The starting design was a 79-residue minibinder that laid its first and third helices, along with its N-terminal loop, against a mostly helical face of a DUF1059 domain-containing protein from Hyphomicrobiales. Nothing was assayed: every structure and every effect on binding was predicted by a model.

Target sequence: MREEKRMYELDCAGVIPGCARVIRADTESEVFSRAVMQARRMGYDRLPAAMLDRFRENMTEVSERSIQAAG

Starting design: SEIDSWSLEELIKTHKAVYEYEFRKAIIKKPENRRLLRKGARKFLRVVRKGEKGEVSVSEVRRSFRELLALIDILKKNQ

In silico complex, binder last:
Amino acid sequence: MREEKRMYELDCAGVIPGCARVIRADTESEVFSRAVMQARRMGYDRLPAAMLDRFRENMTEVSERSIQAAG
Amino acid sequence: SEIDSWSLEELIKTHKAVYEYEFRKAIIKKPENRRLLRKGARKFLRVVRKGEKGEVSVSEVRRSFRELLALIDILKKNQ
Repeated sequence: MREEKRMYELDCAGVIPGCARVIRADTESEVFSRAVMQARRMGYDRLPAAMLDRFRENMTEVSERSIQAAG
Repeated sequence: SEIDSWSLEELIKTHKAVYEYEFRKAIIKKPENRRLLRKGARKFLRVVRKGEKGEVSVSEVRRSFRELLALIDILKKNQ
């Protein structure tokens, strides 16, 4: 049985103004939490609900191609 | 991971934002899941209080935060 590692990513461009980072982690909650921290570091002391909704809406699952690096 | 570099203050503030969104914005909907999320958050906050007193390391607080995140992921799949 093959177990492929699922990863999640959020491209911050267009979601957090001024941020060009791509956040990638094993779980949705970690990507979300790191996006919250990134926004806070960018000066957003209050995170608008619309911004948080966009984190959820723009998060993608990355499973096969982006982790199949042949060594 | 990036979380391994977060300070205690950063963990606390991020937890507040994450919990408020997941719980108070009704992302976690089922009553039993909401009860479990509240319980998990209370457990994390007890570890935070120990970390503030110097009774546990920041590494233990980070680990507890990751356990809370894992709980959130499980609860979302259970809806």

Along the binder's first helix, T14, V18 and Y21 covered a largely nonpolar strip formed by the target's F32, S33, V36 and L52, while E10 and K13 lay against the target's M37 and R40. From the loop, E2 formed salt bridges with the target's R21, R34 and R41, and W6 rested on S33, R34 and M37. The third helix brought F65, L69 and D73 to the region around the target's S29 and S33. In each round, a script edited the best design so far, the incumbent.

The first round made the edit K25→R in helix 1, and the variant was predicted to bind better. The lysine had only grazed the target's A49, whereas the arginine also reached the edge of D53. Nearby, the binder's Y21 gained a hydrogen bond to the target's R56, and the binder's K76 no longer sat close to that like charge, although its D73 lost a hydrogen bond to the target's T27. Bringing a positive group toward an aspartate plausibly helped. The variant became the incumbent.

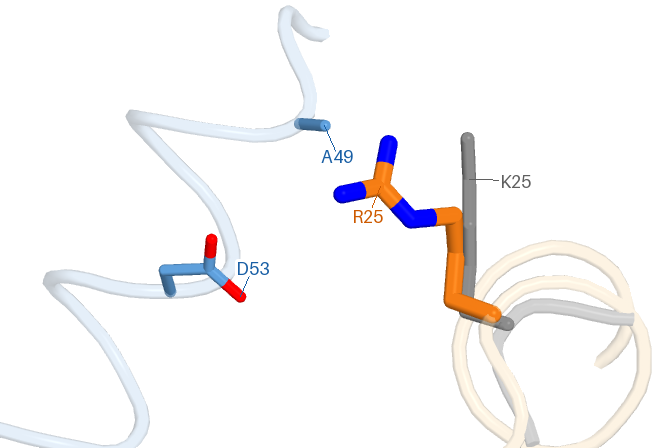
K25→R beside the target's A49 and D53, with the old side chain in gray, the new one in orange and target residues in blue. The close-ups each come from a single predicted structure, whose polar contacts are dashed; the text follows the consensus of the predictions, so the two can differ.

Once L69→V was introduced in helix 3, the design became a weaker binder in the prediction. Leucine had packed against the target's S29 and S33 and made a backbone hydrogen bond to S29. Valine touched S29 and E30 but gave up both S33 and that bond. It is shorter than leucine and may have seated the helix less well, despite small new contacts made by its neighbors. Leucine stayed.

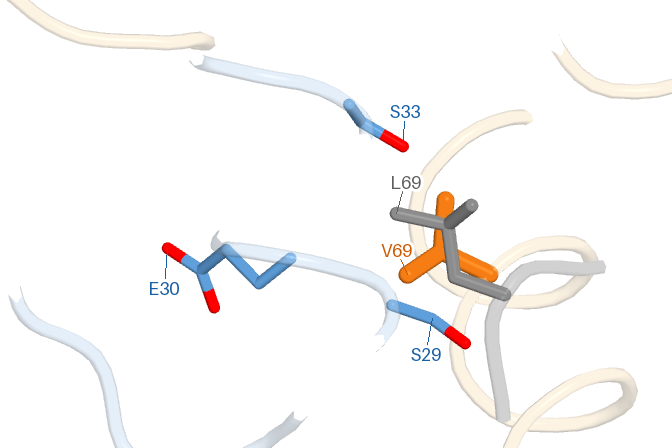
L69→V with the target's S29, E30 and S33.

With E10→Y and Y21→V both included in helix 1, the binder was expected to fall far short of the incumbent. The variant could not be placed on the target with confidence, so only the old contacts offer a guide. E10 had leaned on the target's M37. Y21 had packed against the target's F32, L52 and D53 and hydrogen-bonded to D53 and R56. Valine has neither the reach nor the hydroxyl for that job, which makes it a likely cause, though the edits were not separated. Both were discarded.

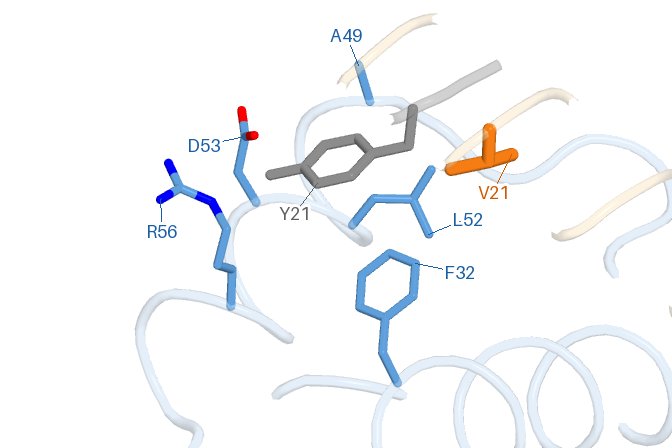
Y21→V laid onto the earlier design's pose, with the target's F32, A49, L52, D53 and R56.

After E10→D and A17→T, also in helix 1, the binder showed a gain in computed affinity. The aspartate kept the contact with the target's M37 and added a salt bridge to R40. At position 17, where alanine had just brushed the target's V36, threonine packed against both V36 and L52. Either a better-placed charge or fuller packing could explain the gain, and this round could not distinguish them. Both edits entered the incumbent.

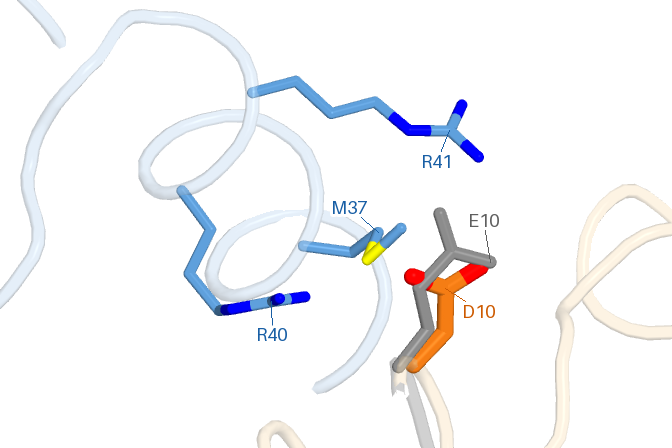
E10→D with the target's M37, R40 and R41.

In the S5→T variant, predicted recognition of the target was about equal to the incumbent's. This loop serine had no lasting contact, and threonine only skimmed the target's R41, apparently burying too little surface to matter. The edit was not kept.

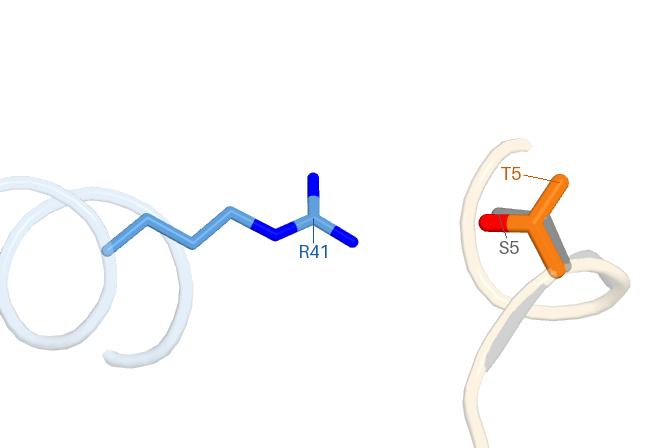
S5→T with the target's R41.

For the F23→I variant, modelled binding was essentially no different. Although position 23 lies in helix 1, neither side chain engaged the target steadily. The binder's K76 drew close to the like charge of the target's R56, at no evident cost. Phenylalanine remained.

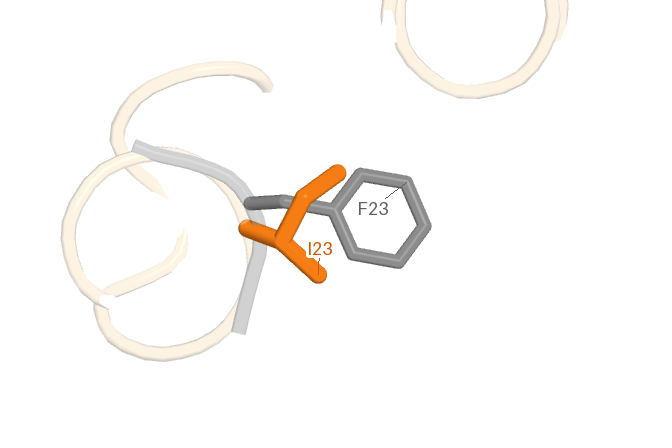
F23→I, with no target residue near enough to be drawn.

Once L69→I was introduced, the design was predicted to be neither appreciably tighter nor weaker. Isoleucine preserved both the packing and the backbone hydrogen bond with the target's S29, and also touched E30. Since isoleucine and valine both branch at the beta carbon, the earlier loss with valine more likely reflected its smaller size than its branching. The incumbent kept leucine.

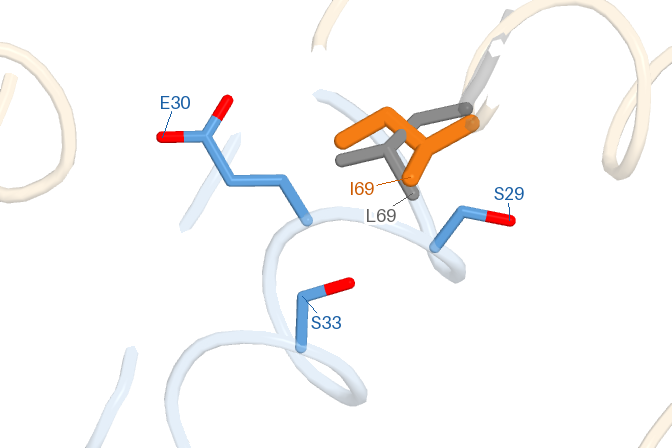
L69→I with the target's S29, E30 and S33.

As long as it carried I3→Y in the loop and Y21→R in helix 1, the binder was predicted to underperform the incumbent by a wide margin. Position 3 exchanged its packing on the target's E30 for a contact with R34 and a hydrogen bond to S33. The new arginine still touched the target's F32, but it lost the tyrosine's hydrogen bonds and its packing on L52 and D53, and it put a positive charge beside R56.

Elsewhere, the salt bridges from the binder's E2 to the target's R41 and from its D10 to the target's R40 disappeared, while helix 3 gained others to the target's E28 and E30. Repulsion and lost packing at position 21 may have shifted the whole binder, though the loop edit could have contributed. Neither was retained.

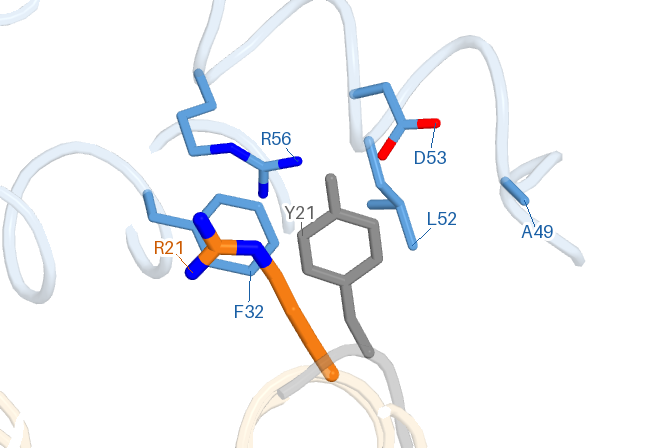
Y21→R with the target's F32, A49, L52, D53 and R56.

In the T14→V variant, modelled recognition of the target improved. Threonine at this helix 1 position had packed against the target's S33 and V36, and valine extended that packing to M37. The two side chains have almost the same shape, but valine carries a methyl in place of the hydroxyl. That probably suited a site lined by valine and methionine, where a polar group has little to compensate it for leaving water. This variant became the incumbent.

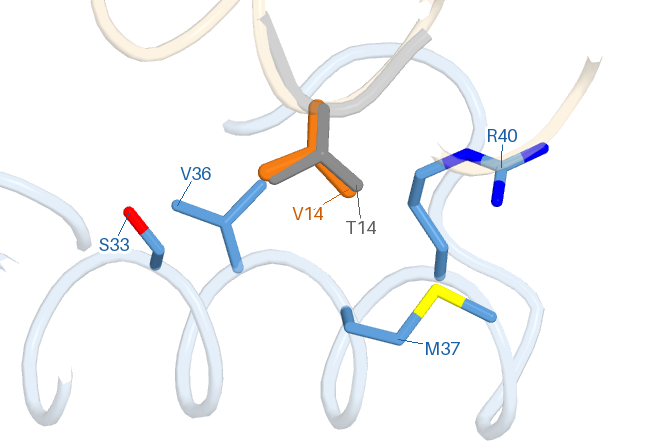
T14→V with the target's S33, V36, M37 and R40.

For the variant combining E2→W with Y21→V, predicted binding was far worse, and no reliable arrangement of the complex emerged. The loop glutamate had paired with the target's R21, R34 and R41, salt bridges that a neutral tryptophan cannot form. Valine again removed the ring and hydroxyl at the binder's position 21. Either loss could have been serious, and both edits were dropped.

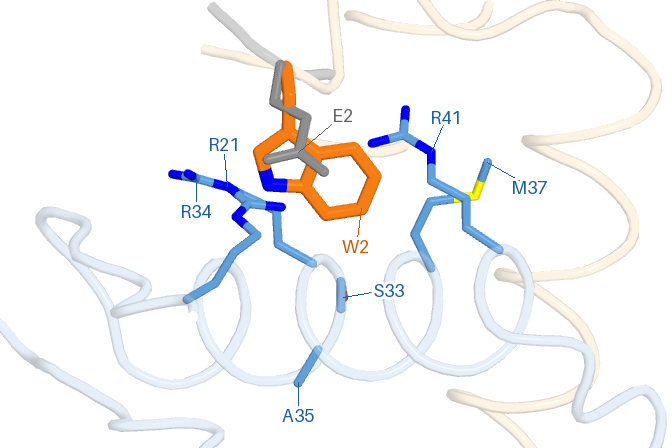
E2→W laid onto the earlier design's pose, with target residues including R21, R34 and R41.

Once E52→R in helix 2 and I74→K in helix 3 were introduced, the binder was expected to hold the target about as tightly as before. Neither position made a stable contact before or after, which suggests that added positive charge mattered little away from the interface. The incumbent was unchanged.

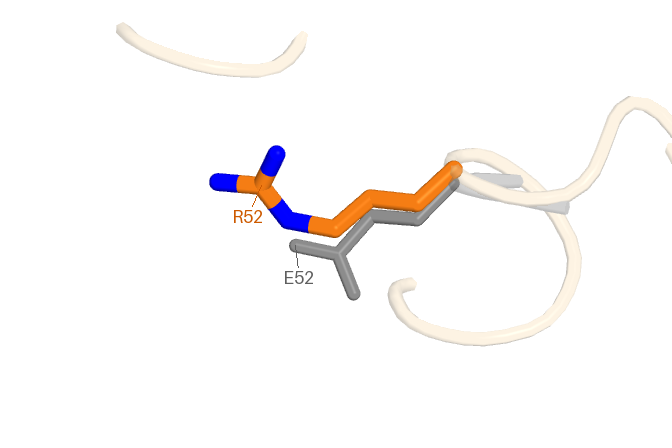
E52→R, with no target residue within drawing distance.

With K76→V included in helix 3, the binder was predicted to underperform the incumbent. Direct contacts do not explain this, since neither residue touched the target consistently. The binder's D10 lost its salt bridge to the target's R40, but its E22 gained one to R56 and its D73 gained a hydrogen bond to T27. Valine's poorer fit to helical backbones is one possible reason for the loss. Lysine was retained.

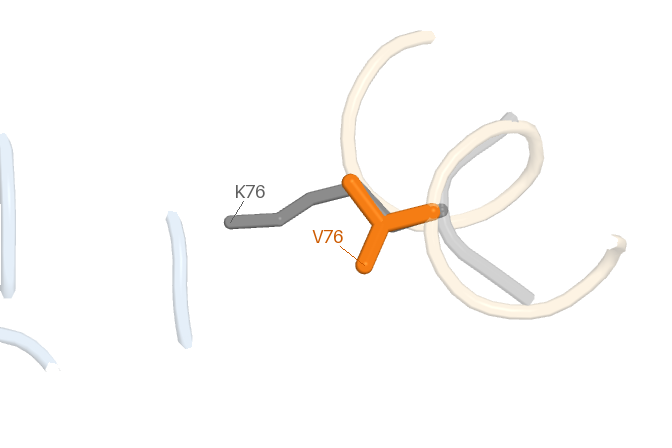
K76→V, with no target residue close enough to show.

After K43→A, the binder showed rough parity with the incumbent in computed affinity. This helix 2 position had no steady contact with the target in either form, so trimming it removed nothing from the interface. The edit was set aside.

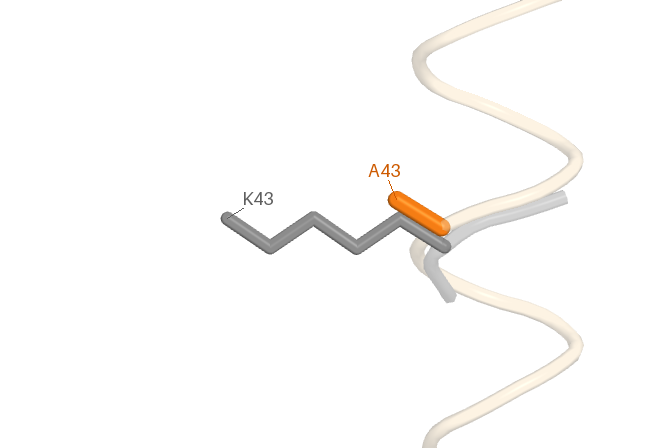
K43→A, with no target residue near enough to appear.

In the T17→A variant, which restored the starting residue, predicted recognition was about the same as the incumbent's. Packing against the target's V36 and L52 shrank to a light touch on V36, so that packing appeared dispensable. This points to E10→D as the likelier source of the earlier paired gain, with the caution that position 14 had changed in the meantime. Threonine stayed in the incumbent.

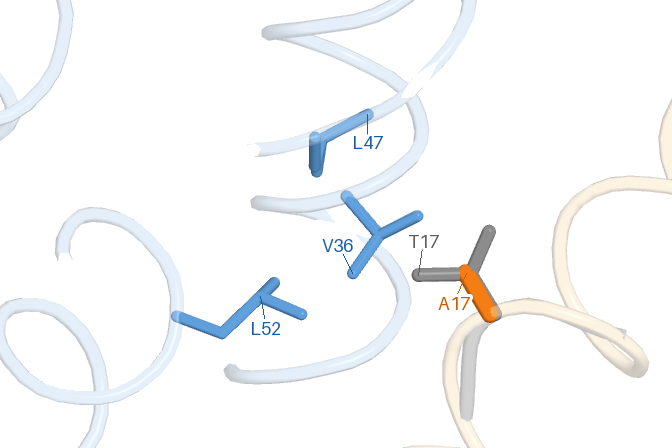
T17→A with the target's V36, L47 and L52.

For the K13→A variant, the modelled interface bound much as before. This helix 1 lysine had packed against the target's R40 while holding a like charge near it. Alanine kept a contact and removed the charge. The repulsion may have been mild, or its relief offset by the loss of the long side chain. The edit was not carried forward.

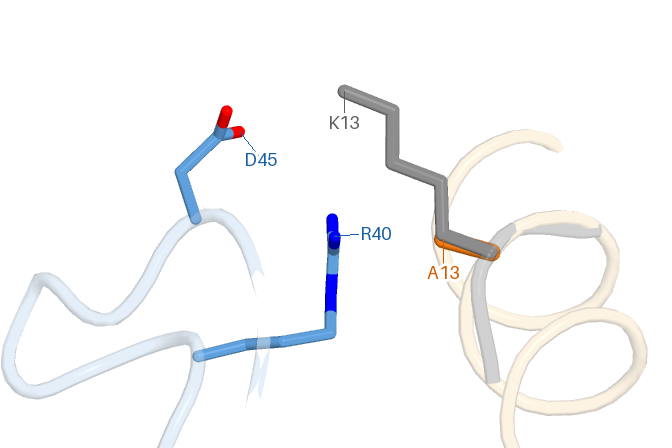
K13→A with the target's R40 and D45.

Once V14→L was introduced, the design was predicted to be a weaker binder. Leucine still met the target's V36 and M37 but no longer S33. The binder's V18 also came off S33, and its D73 stopped packing on the target's S29. The longer side chain seems to have propped the surfaces apart, showing how extra hydrophobic bulk can cost contacts some distance away. Valine stayed.

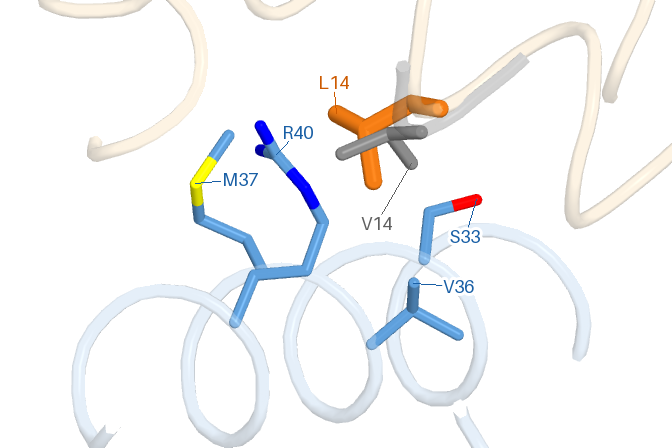
V14→L with the target's S33, V36, M37 and R40.

As long as V14→H was included, the binder was expected to trail the incumbent badly. Histidine retained contact with the target's S33, V36 and M37 and even added a hydrogen bond to the M37 backbone, while the binder's V18 again lost S33. These contacts alone do not account for so large a drop. A ring both bulkier and more polar than valine was probably costly to bury here. The edit was rejected.

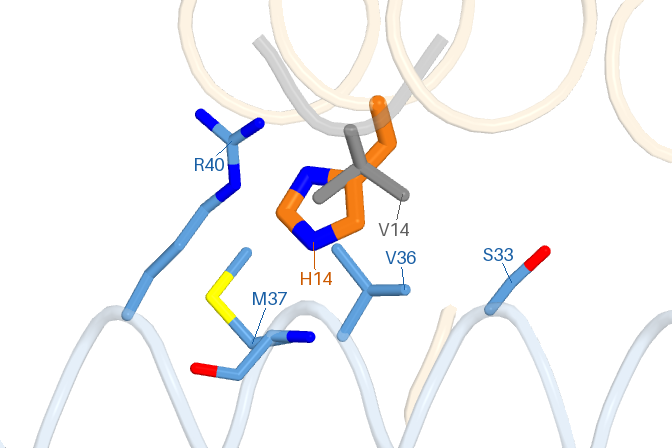
V14→H with the target's S33, V36, M37 and R40.

After K13→A together with the loop edit V56→I, predicted affinity remained about level with the incumbent's. Alanine again touched the target's R40 without the like charge, and the binder's position 56 stayed out of steady contact. The binder's D10 lost its salt bridge to R40, while its D73 gained a hydrogen bond to the target's T27. Neither edit was adopted.

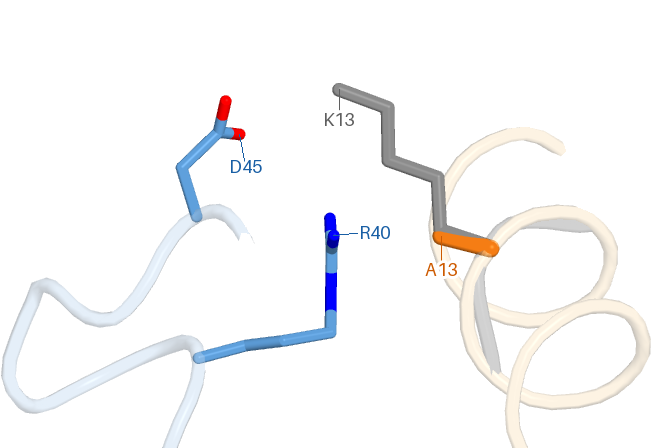
K13→A in the paired variant, with the target's R40 and D45.

In the E22→L variant, computed recognition of the target roughly matched the incumbent's. Neither side chain at this helix 1 position had a lasting target contact. The binder's K76 gained a salt bridge to the target's E28 as its D10 lost the one to R40, another sign that the latter bridge could be traded away without an evident penalty. Glutamate remained.

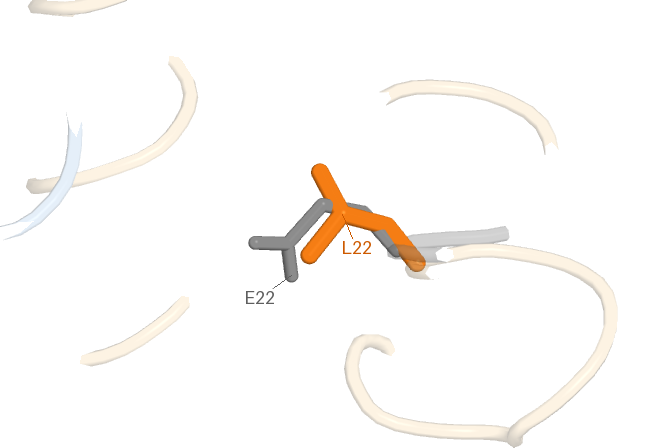
E22→L, with no target residue close enough to be drawn.

The best design overall therefore carried E10→D, T14→V, A17→T and K25→R. It was predicted to bind far better than the starting design, and in its confidently modelled interface the binder's R25 formed a salt bridge with the target's D53.

Final design: SEIDSWSLEDLIKVHKTVYEYEFRRAIIKKPENRRLLRKGARKFLRVVRKGEKGEVSVSEVRRSFRELLALIDILKKNQ

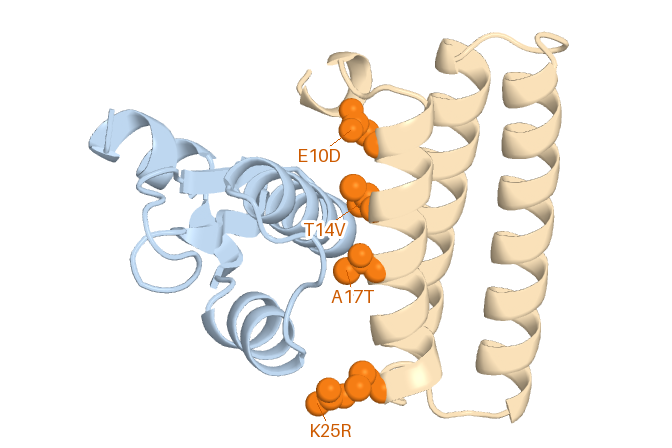
The whole final complex, with the target in pale blue, the binder in pale orange and the side chains that differ from the start as orange spheres.

Against this target, the predictions favor a helix fitted closely to the strip of F32, S33, V36, M37 and L52. The binder's position 14 did best with a compact, nonpolar valine; threonine and leucine were poorer, and histidine much poorer. At position 21 they favor keeping tyrosine, which supplies both aromatic packing and hydrogen bonds to the target's D53 and R56. Every variant lacking it fared far worse, although each carried a second edit. The binder's W6, V18, F65 and D73 also lined the interface but were never varied. Position 69 accepted leucine or isoleucine, and positions 13 and 17 tolerated alanine.

Around that core, the predictions favor complementary charges: arginine at the binder's position 25 near the target's D53, probably aspartate at position 10 near R40, and probably glutamate at position 2 facing R21, R34 and R41. They argue against added bulk or polarity at position 14, a small or positively charged side chain at position 21, and valine at position 69 or 76.